Side-chain changes in a nanobody against an Mrr domain protein

The target was the restriction endonuclease type IV Mrr domain-containing protein, possibly a single domain of it.

Target sequence: MFPIKSVSDLEKISAAVKWQYFEKLTAFIFEENGFDAKQNVIVKDEHYKRQFDVIAKRFDATWLVECKKWKSRKQRAGAMKSAAAKHLERCALYETVAKPGRIMPLIVTLIEEEVVQHDGIFIVPVTKLNWFVNNFESFE

Starting nanobody, numbered sequentially rather than by an antibody scheme: EVQLVESGGGLVQAGGSLRLFCAASGFTFSSYNVAWLRQAPGKRREWVALITLEGTTTYADSVKDRFTISRDNAKNTVSLQMNSLKPEDTAIYFCARFRMGRRALWGQGTQVTVSS

This is the structural model for those sequences.
Amino acid sequence: MFPIKSVSDLEKISAAVKWQYFEKLTAFIFEENGFDAKQNVIVKDEHYKRQFDVIAKRFDATWLVECKKWKSRKQRAGAMKSAAAKHLERCALYETVAKPGRIMPLIVTLIEEEVVQHDGIFIVPVTKLNWFVNNFESFE
Amino acid sequence: EVQLVESGGGLVQAGGSLRLFCAASGFTFSSYNVAWLRQAPGKRREWVALITLEGTTTYADSVKDRFTISRDNAKNTVSLQMNSLKPEDTAIYFCARFRMGRRALWGQGTQVTVSS
Repeated sequence: MFPIKSVSDLEKISAAVKWQYFEKLTAFIFEENGFDAKQNVIVKDEHYKRQFDVIAKRFDATWLVECKKWKSRKQRAGAMKSAAAKHLERCALYETVAKPGRIMPLIVTLIEEEVVQHDGIFIVPVTKLNWFVNNFESFE
Repeated sequence: EVQLVESGGGLVQAGGSLRLFCAASGFTFSSYNVAWLRQAPGKRREWVALITLEGTTTYADSVKDRFTISRDNAKNTVSLQMNSLKPEDTAIYFCARFRMGRRALWGQGTQVTVSS
């Protein structure tokens, strides 16, 4: 298992990792922080089916995670608004079927960048995910 | 205290229109993403429309081009304009607000009945 100690370590892993391994790395980081994490969770209502890349639960919080493999800052900038809106749709669906406590909608990315927020969803590079999970209440 | 109240429901003939309202008390809508959902008798609840903090709107395919969600932050309301109503739109309609780190808040719902 890879100890993630620096951005360089993570960039090496990300460059070699297929999309499905990115979800595993994300789930691993949550598990190392004491979450019950599941990958590729399918949730459906009467007309719609949505897949969450990772759902991670700890205490009364449910983290609803979308993993985005944007290849550049330009691609991220062009896709961020649509991705956030789509993820909010997934989270609205999850609320109807699961009745969770607090929800934590999150987008995790491969490219290094600062943590940003769009439409109340944090977009967090995987290199900063461990830190974010341990410090997210400071962003309230 | 903190609550959402839906209004504007009623009986309407197919092809008609209704406008639903969701009013917030104890908080302001400007800090939340807001969705409309609906539930027909004996069926699962389904998503209908979403408006984000920054004003992006999305719709379920079944209501696209017939329904319009909008936000009026000055009046602290969100509305759903429903045109070209069909009997299949008969349901209890709920509004809900969402924000990271908070429980979703739901209204009690308003009944919409579309007769053929």

All structures and outcomes here were computed, so any gain or loss in binding is a prediction with no measurement behind it.

Round 1. Phe98→Lys, in the nanobody's CDR3, underperformed the starting design in silico by a wide margin. The phenylalanine had rested against target Ala92, on a helix, and target Ile103, on a strand. With lysine, the complex could not be placed with any confidence, so there were no new contacts to inspect. Both target side chains are nonpolar, and a flexible chain ending in a positive charge was probably a poor substitute for a flat hydrophobic ring. The starting design remained the current lead.

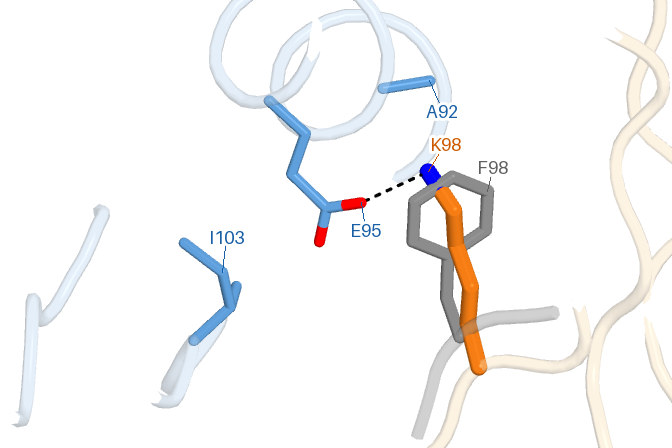
Phe98→Lys beside target Ala92, Glu95 and Ile103, with the old side chain in gray, the new one in orange and the target's residues in blue. Dashes in these pictures mark polar contacts in a single prediction; the text goes by what most predictions agree on, which may be fewer bonds.

Round 2. Met100→Phe, also in CDR3, greatly improved the modelled interface. Methionine had lain in a hydrophobic patch formed by target Met104, Pro105, Phe122 and Phe132. Phenylalanine kept those neighbours and also reached target Trp63 and Phe136. The likely explanation was that a broad, rigid ring filled this aromatic-rich site more completely than a slender thioether. Elsewhere, the backbone of binder Ser62 gained a hydrogen bond to target Tyr48, while binder Thr56 and Trp106 lost touch with target Lys81 and Thr96, respectively. This variant became the current lead, and Phe100 was carried forward.

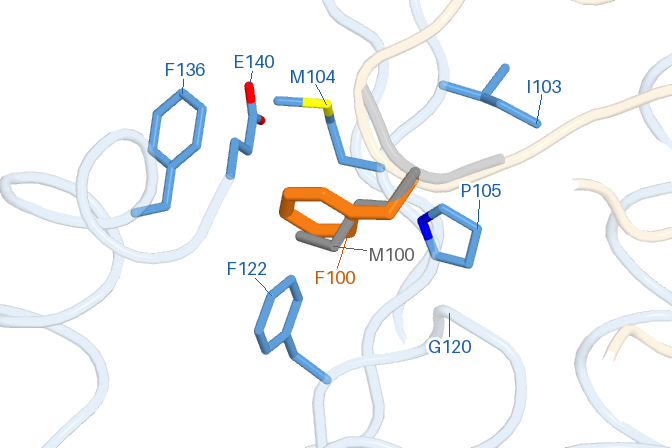
Met100→Phe among target residues including Met104, Pro105, Phe122 and Phe136.

Round 3. With Leu53→Phe in CDR2, the modelled interface deteriorated sharply. Leucine had leaned on target Asp119, a loop residue, and hydrogen-bonded to it through its backbone. Phenylalanine touched Asp119 and the adjacent Gly120, but the hydrogen bond was gone. Binder Leu50 also lost contact with target Glu89, and binder Phe100 with target Phe136. The larger ring may have nudged CDR2 out of position, trading a well-aligned polar bond for contact with a loop that offered little hydrophobic surface. Leu53 was retained.

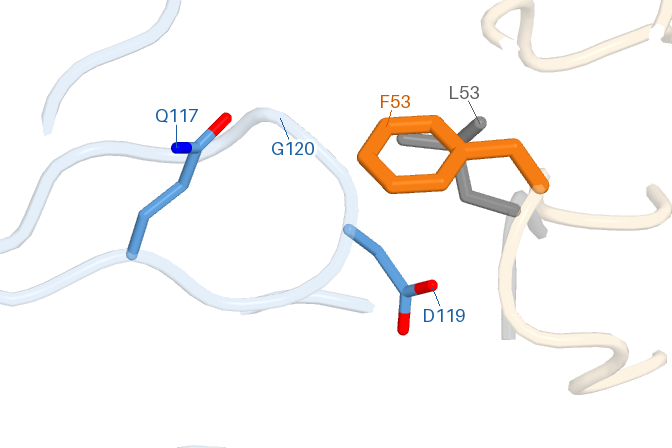
Leu53→Phe next to target Gln117, Asp119 and Gly120.

Round 4. Gly101→Tyr, in CDR3, underperformed the current lead in silico. Glycine had formed a main-chain hydrogen bond with the backbone of target Ile103. Tyrosine preserved it, lay against target Ala61, Arg102, Met104 and Phe136, and hydrogen-bonded to that arginine. Binder Phe100 also picked up target Glu140. However, the backbone hydrogen bonds from binder Trp47 to target Asp45 and from binder Leu53 to target Asp119 disappeared, as did the contact between binder Leu50 and target Glu89. Accommodating the ring may have cost more across the interface than it returned locally, and the glycine stayed.

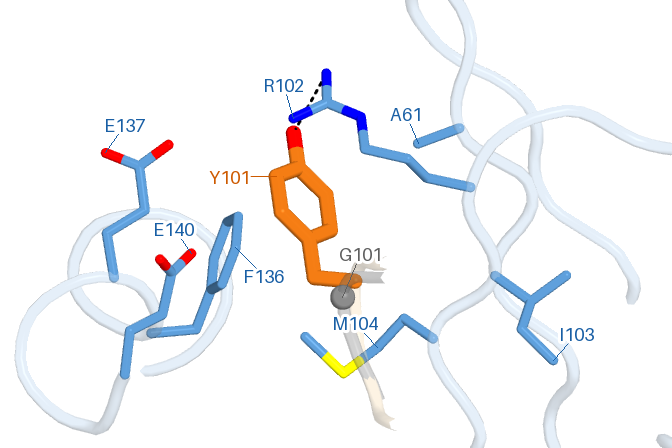
Gly101→Tyr with target residues including Ala61, Arg102, Ile103, Met104 and Phe136.

Round 5. Leu50→Pro, in CDR2, caused a large deterioration of the modelled interface. Leucine had sat against Leu88 and Glu89 on the target helix, whereas proline made no lasting contact with the target. In the framework, binder Leu37 came away from target Thr96, and binder Lys43 and Arg44 from target Glu46, although binder Trp106 regained Thr96. Proline has a short reach and lacks a backbone NH, so it could both have left a gap and disturbed the strand leading into the loop. The change was dropped.

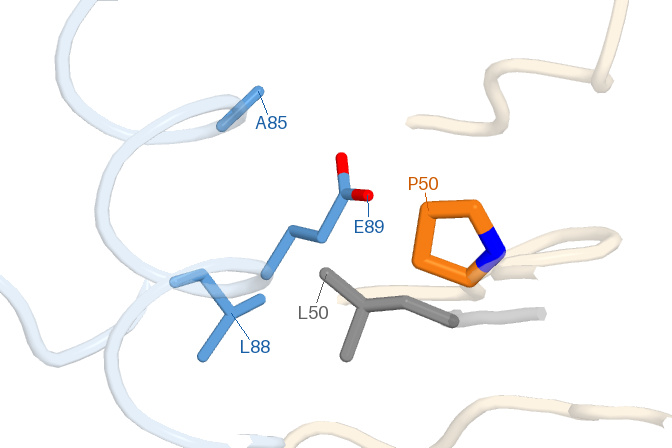
Leu50→Pro facing target Ala85, Leu88 and Glu89.

Round 6. Leu50→Gln also underperformed the current lead in silico, though less severely than proline. Glutamine still touched target Leu88, as leucine had, and made hydrogen bonds to the target backbone at Ala85 and Glu89. Around the target's Asp119, binder Glu54 gained a hydrogen bond while binder Leu53 lost one, and a few framework contacts were reshuffled. Glutamine's methylene groups probably replaced part of the leucine surface. Its amide, though, had to give up water to sit there, and the new hydrogen bonds apparently did not repay that cost. Leucine was kept.

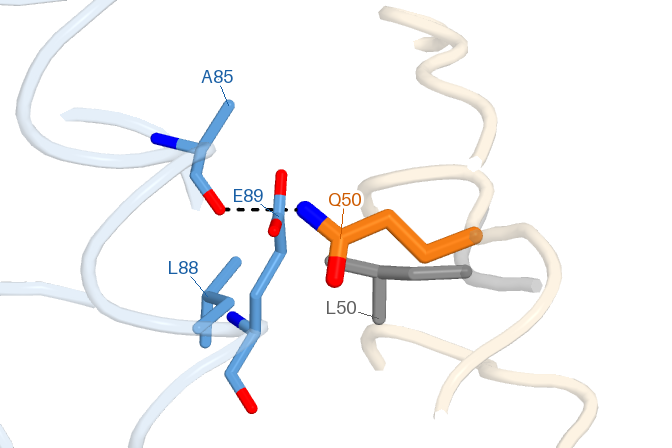
Leu50→Gln alongside target Ala85, Leu88 and Glu89.

Round 7. After Leu50→Asp, the variant fell far behind the current lead in silico. Where leucine had met target Leu88 and Glu89, aspartate yielded no reliable binding arrangement, so the explanation rested on chemistry alone. A short carboxylate would offer Leu88 little nonpolar surface and would bring a negative charge close to that of Glu89. The current lead was unchanged.

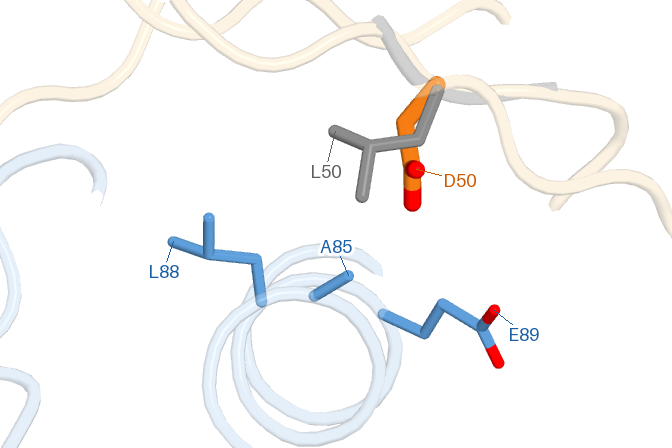
Leu50→Asp, laid onto the earlier design's pose, with target Ala85, Leu88 and Glu89.

Round 8. Leu50→Ile made the modelled interface deteriorate markedly. Of leucine's partners, isoleucine kept target Glu89 but lost target Leu88. The backbone hydrogen bonds from binder Trp47 to target Asp45 and from binder Leu53 to target Asp119 also went, along with the contact between binder Ala60 and target Tyr48. The two isomers are similarly hydrophobic, but isoleucine branches closer to the backbone. That pointed to shape as a requirement here, with leucine's more distant fork apparently better placed to meet Leu88. Leu50 stayed.

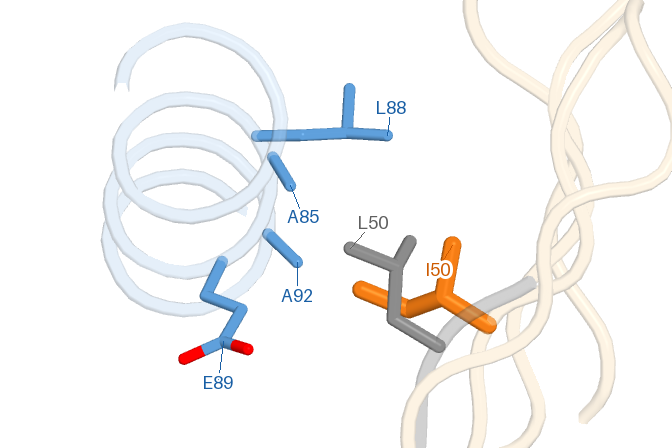
Leu50→Ile near target Ala85, Leu88, Glu89 and Ala92.

Round 9. Leu50→Arg underperformed heavily in silico. Leucine's contacts with target Leu88 and Glu89 gave way to a model too uncertain to interpret. Arginine could in principle have paired with Glu89, but its long, charged side chain probably did not suit the space. Among the replacements at this position, the mildest loss came with glutamine, the only one seen to keep touching Leu88. This suggested that a close, uncharged fit against that residue mattered most, and the current lead kept its leucine.

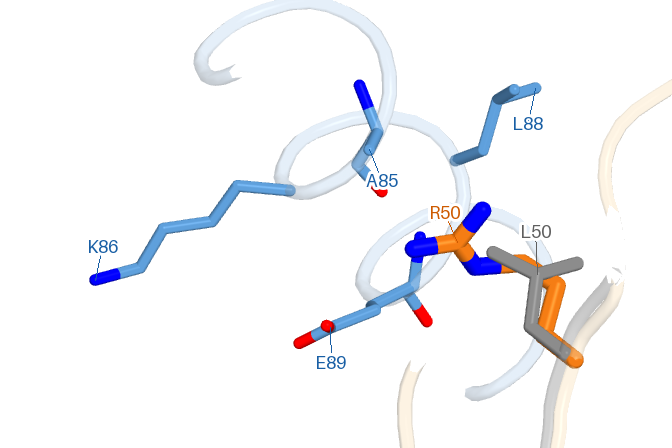
Leu50→Arg, superimposed on the earlier design's pose, with target Ala85, Lys86, Leu88 and Glu89.

Round 10. Ala104→Ser, in CDR3, left the modelled interface essentially level with that of the current lead. Alanine had simply touched target Glu95, and serine hydrogen-bonded to it. Binder Arg44 gained a salt bridge with target Glu46 and a hydrogen bond to the backbone of target Asp45, while binder Arg102 lost its main-chain bond to target Ile103. These shifts may have cancelled out. A hydrogen bond to a glutamate can also be worth little when water would serve both partners about as well. The change was not adopted.

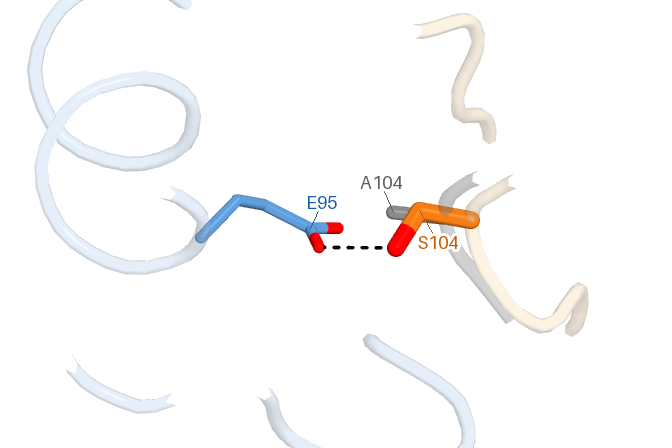
Ala104→Ser beside target Glu95.

Round 11. The modelled interface deteriorated drastically with Phe100→Asp in CDR3. Phenylalanine had been surrounded by target Trp63, Met104, Pro105, Phe122, Phe132 and Phe136, and with aspartate no dependable model of the complex emerged. A small charged group would leave much of that site empty and would be costly to strip of water. The order of phenylalanine over methionine, and phenylalanine far over aspartate, was consistent with a site that rewarded hydrophobic bulk. Phe100 remained.

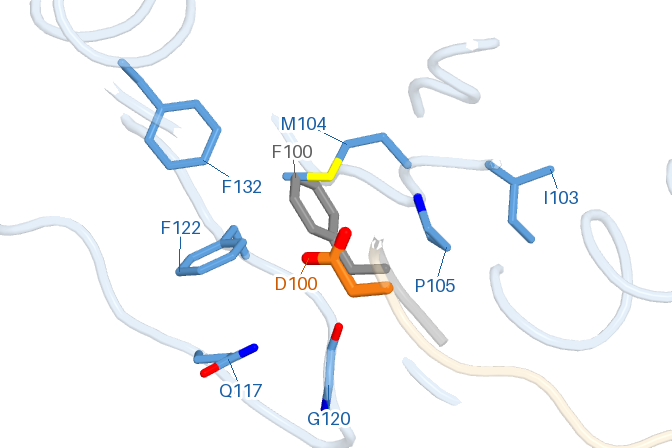
Phe100→Asp with target residues including Met104, Pro105, Phe122 and Phe132.

Round 12. Phe98→Arg, in CDR3, underperformed the current lead in silico by a long way. In that lead, the ring lay against target Leu88, Ala92 and Ile103. Arginine kept Ala92, hydrogen-bonded to the backbone of Leu88 and formed a salt bridge with target Glu95, but no longer touched Ile103. Binder Arg102 lost its main-chain bond to Ile103 as well, and binder Leu50 and Ala104 came away from target Glu89 and Glu95, respectively. Together with the lysine result, this implied that position 98 needed a nonpolar group spanning helix and strand, which a salt bridge could not replace. The phenylalanine was retained.

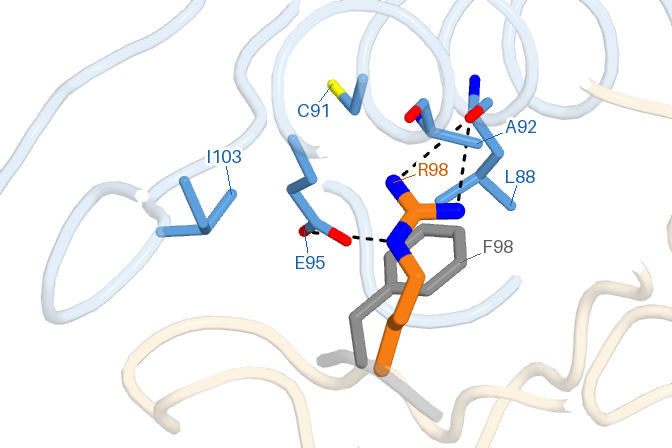
Phe98→Arg among target Leu88, Cys91, Ala92, Glu95 and Ile103.

Round 13. With Gly101→Arg in CDR3, the modelled interface deteriorated. Arginine maintained glycine's main-chain bond to target Ile103, rested on target Met104 and Phe136, and hydrogen-bonded to the target backbone at Phe136 and Phe139. Nothing was lost elsewhere, so the contacts did not account for the result. Since tyrosine had also added contacts and fallen short, one possibility was that the loop depended on glycine's small size or backbone freedom. Gly101 stayed in the current lead.

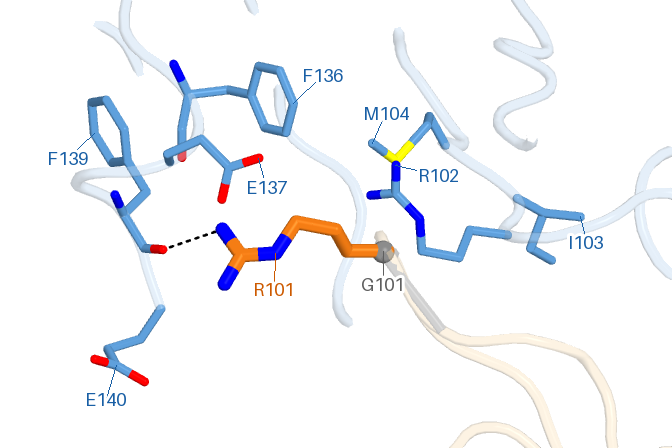
Gly101→Arg with target residues including Ile103, Met104, Phe136 and Phe139.

Round 14. Thr52→Ile, in CDR2, substantially underperformed in silico. Threonine had touched target Ala85, Leu88 and Asp119 and hydrogen-bonded to the aspartate. Isoleucine kept the same neighbours but had no hydroxyl to make that bond, and the backbone bond from binder Leu53 to Asp119 vanished too. A new main-chain bond between binder Phe100 and target Gly120 did not make up the difference. The hydroxyl probably helped hold CDR2 around the carboxylate, which was now left against a hydrocarbon. Threonine was kept.

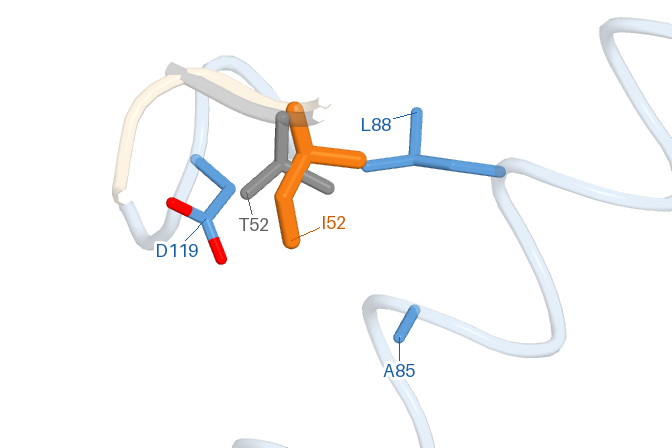
Thr52→Ile next to target Ala85, Leu88 and Asp119.

Round 15. Arg102→Gln, in the nanobody's CDR3, outperformed the current lead in silico. Both residues met the target through the same main-chain hydrogen bond to Ile103. Elsewhere, binder Glu46 gained a contact with the target's Glu46, and binder Leu50 lost its contact with target Glu89, neither of which clearly explained the gain. Removing a positive charge in the vicinity of the target's own Arg102 may have eased repulsion, though that was only an inference. The change was carried forward.

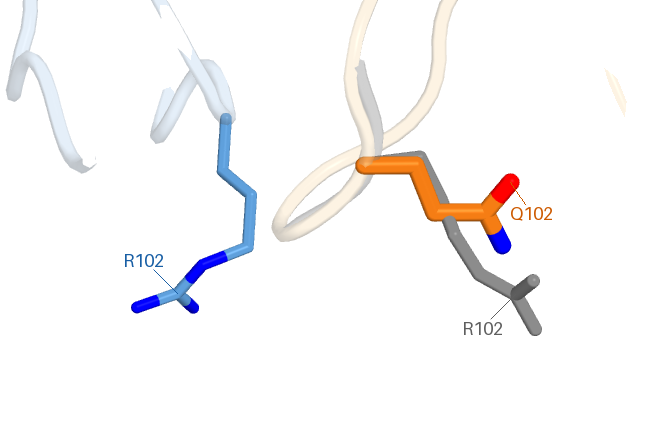
Arg102→Gln in the binder, shown with the target's Arg102.

The best design overall combined Met100→Phe and Arg102→Gln. It far outperformed the starting nanobody in silico, and its interface was predicted with confidence.

Final sequence: EVQLVESGGGLVQAGGSLRLFCAASGFTFSSYNVAWLRQAPGKRREWVALITLEGTTTYADSVKDRFTISRDNAKNTVSLQMNSLKPEDTAIYFCARFRFGQRALWGQGTQVTVSS

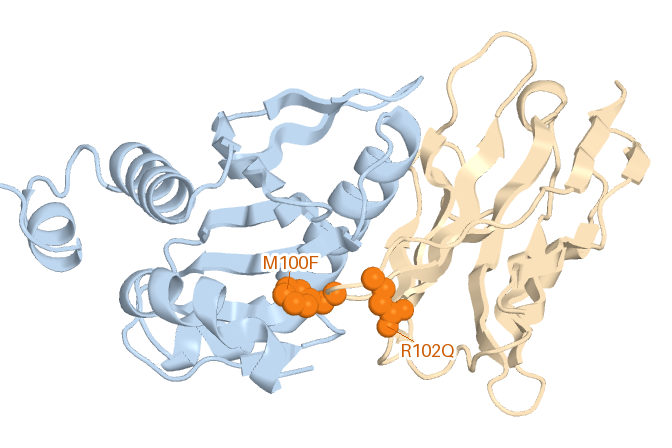
The whole final complex, with the target in pale blue, the binder in pale orange and the side chains that differ from the start as orange spheres.

For this target, the predictions favored a hydrophobic core to the interface, supplied by three binder positions. Phenylalanine at 100 filled the site lined by target Trp63, Met104, Pro105, Phe122, Phe132 and Phe136. Phenylalanine at 98 linked target Leu88 and Ala92 to Ile103, and leucine at 50 fitted against Leu88 in a way that even isoleucine did not. Every charged residue tried at these positions brought a large predicted loss.

Around that core, the models favored keeping the hydrogen bonds to target Asp119 from the hydroxyl of binder Thr52 and the backbone of binder Leu53, along with the CDR3 main-chain bonds to target Ile103. They preferred glycine at binder position 101 and neutral glutamine over arginine at 102, while 104 accepted alanine or serine. They argued against an aromatic ring at 53, large side chains at 101, and giving up a close nonpolar fit for an extra hydrogen bond or salt bridge.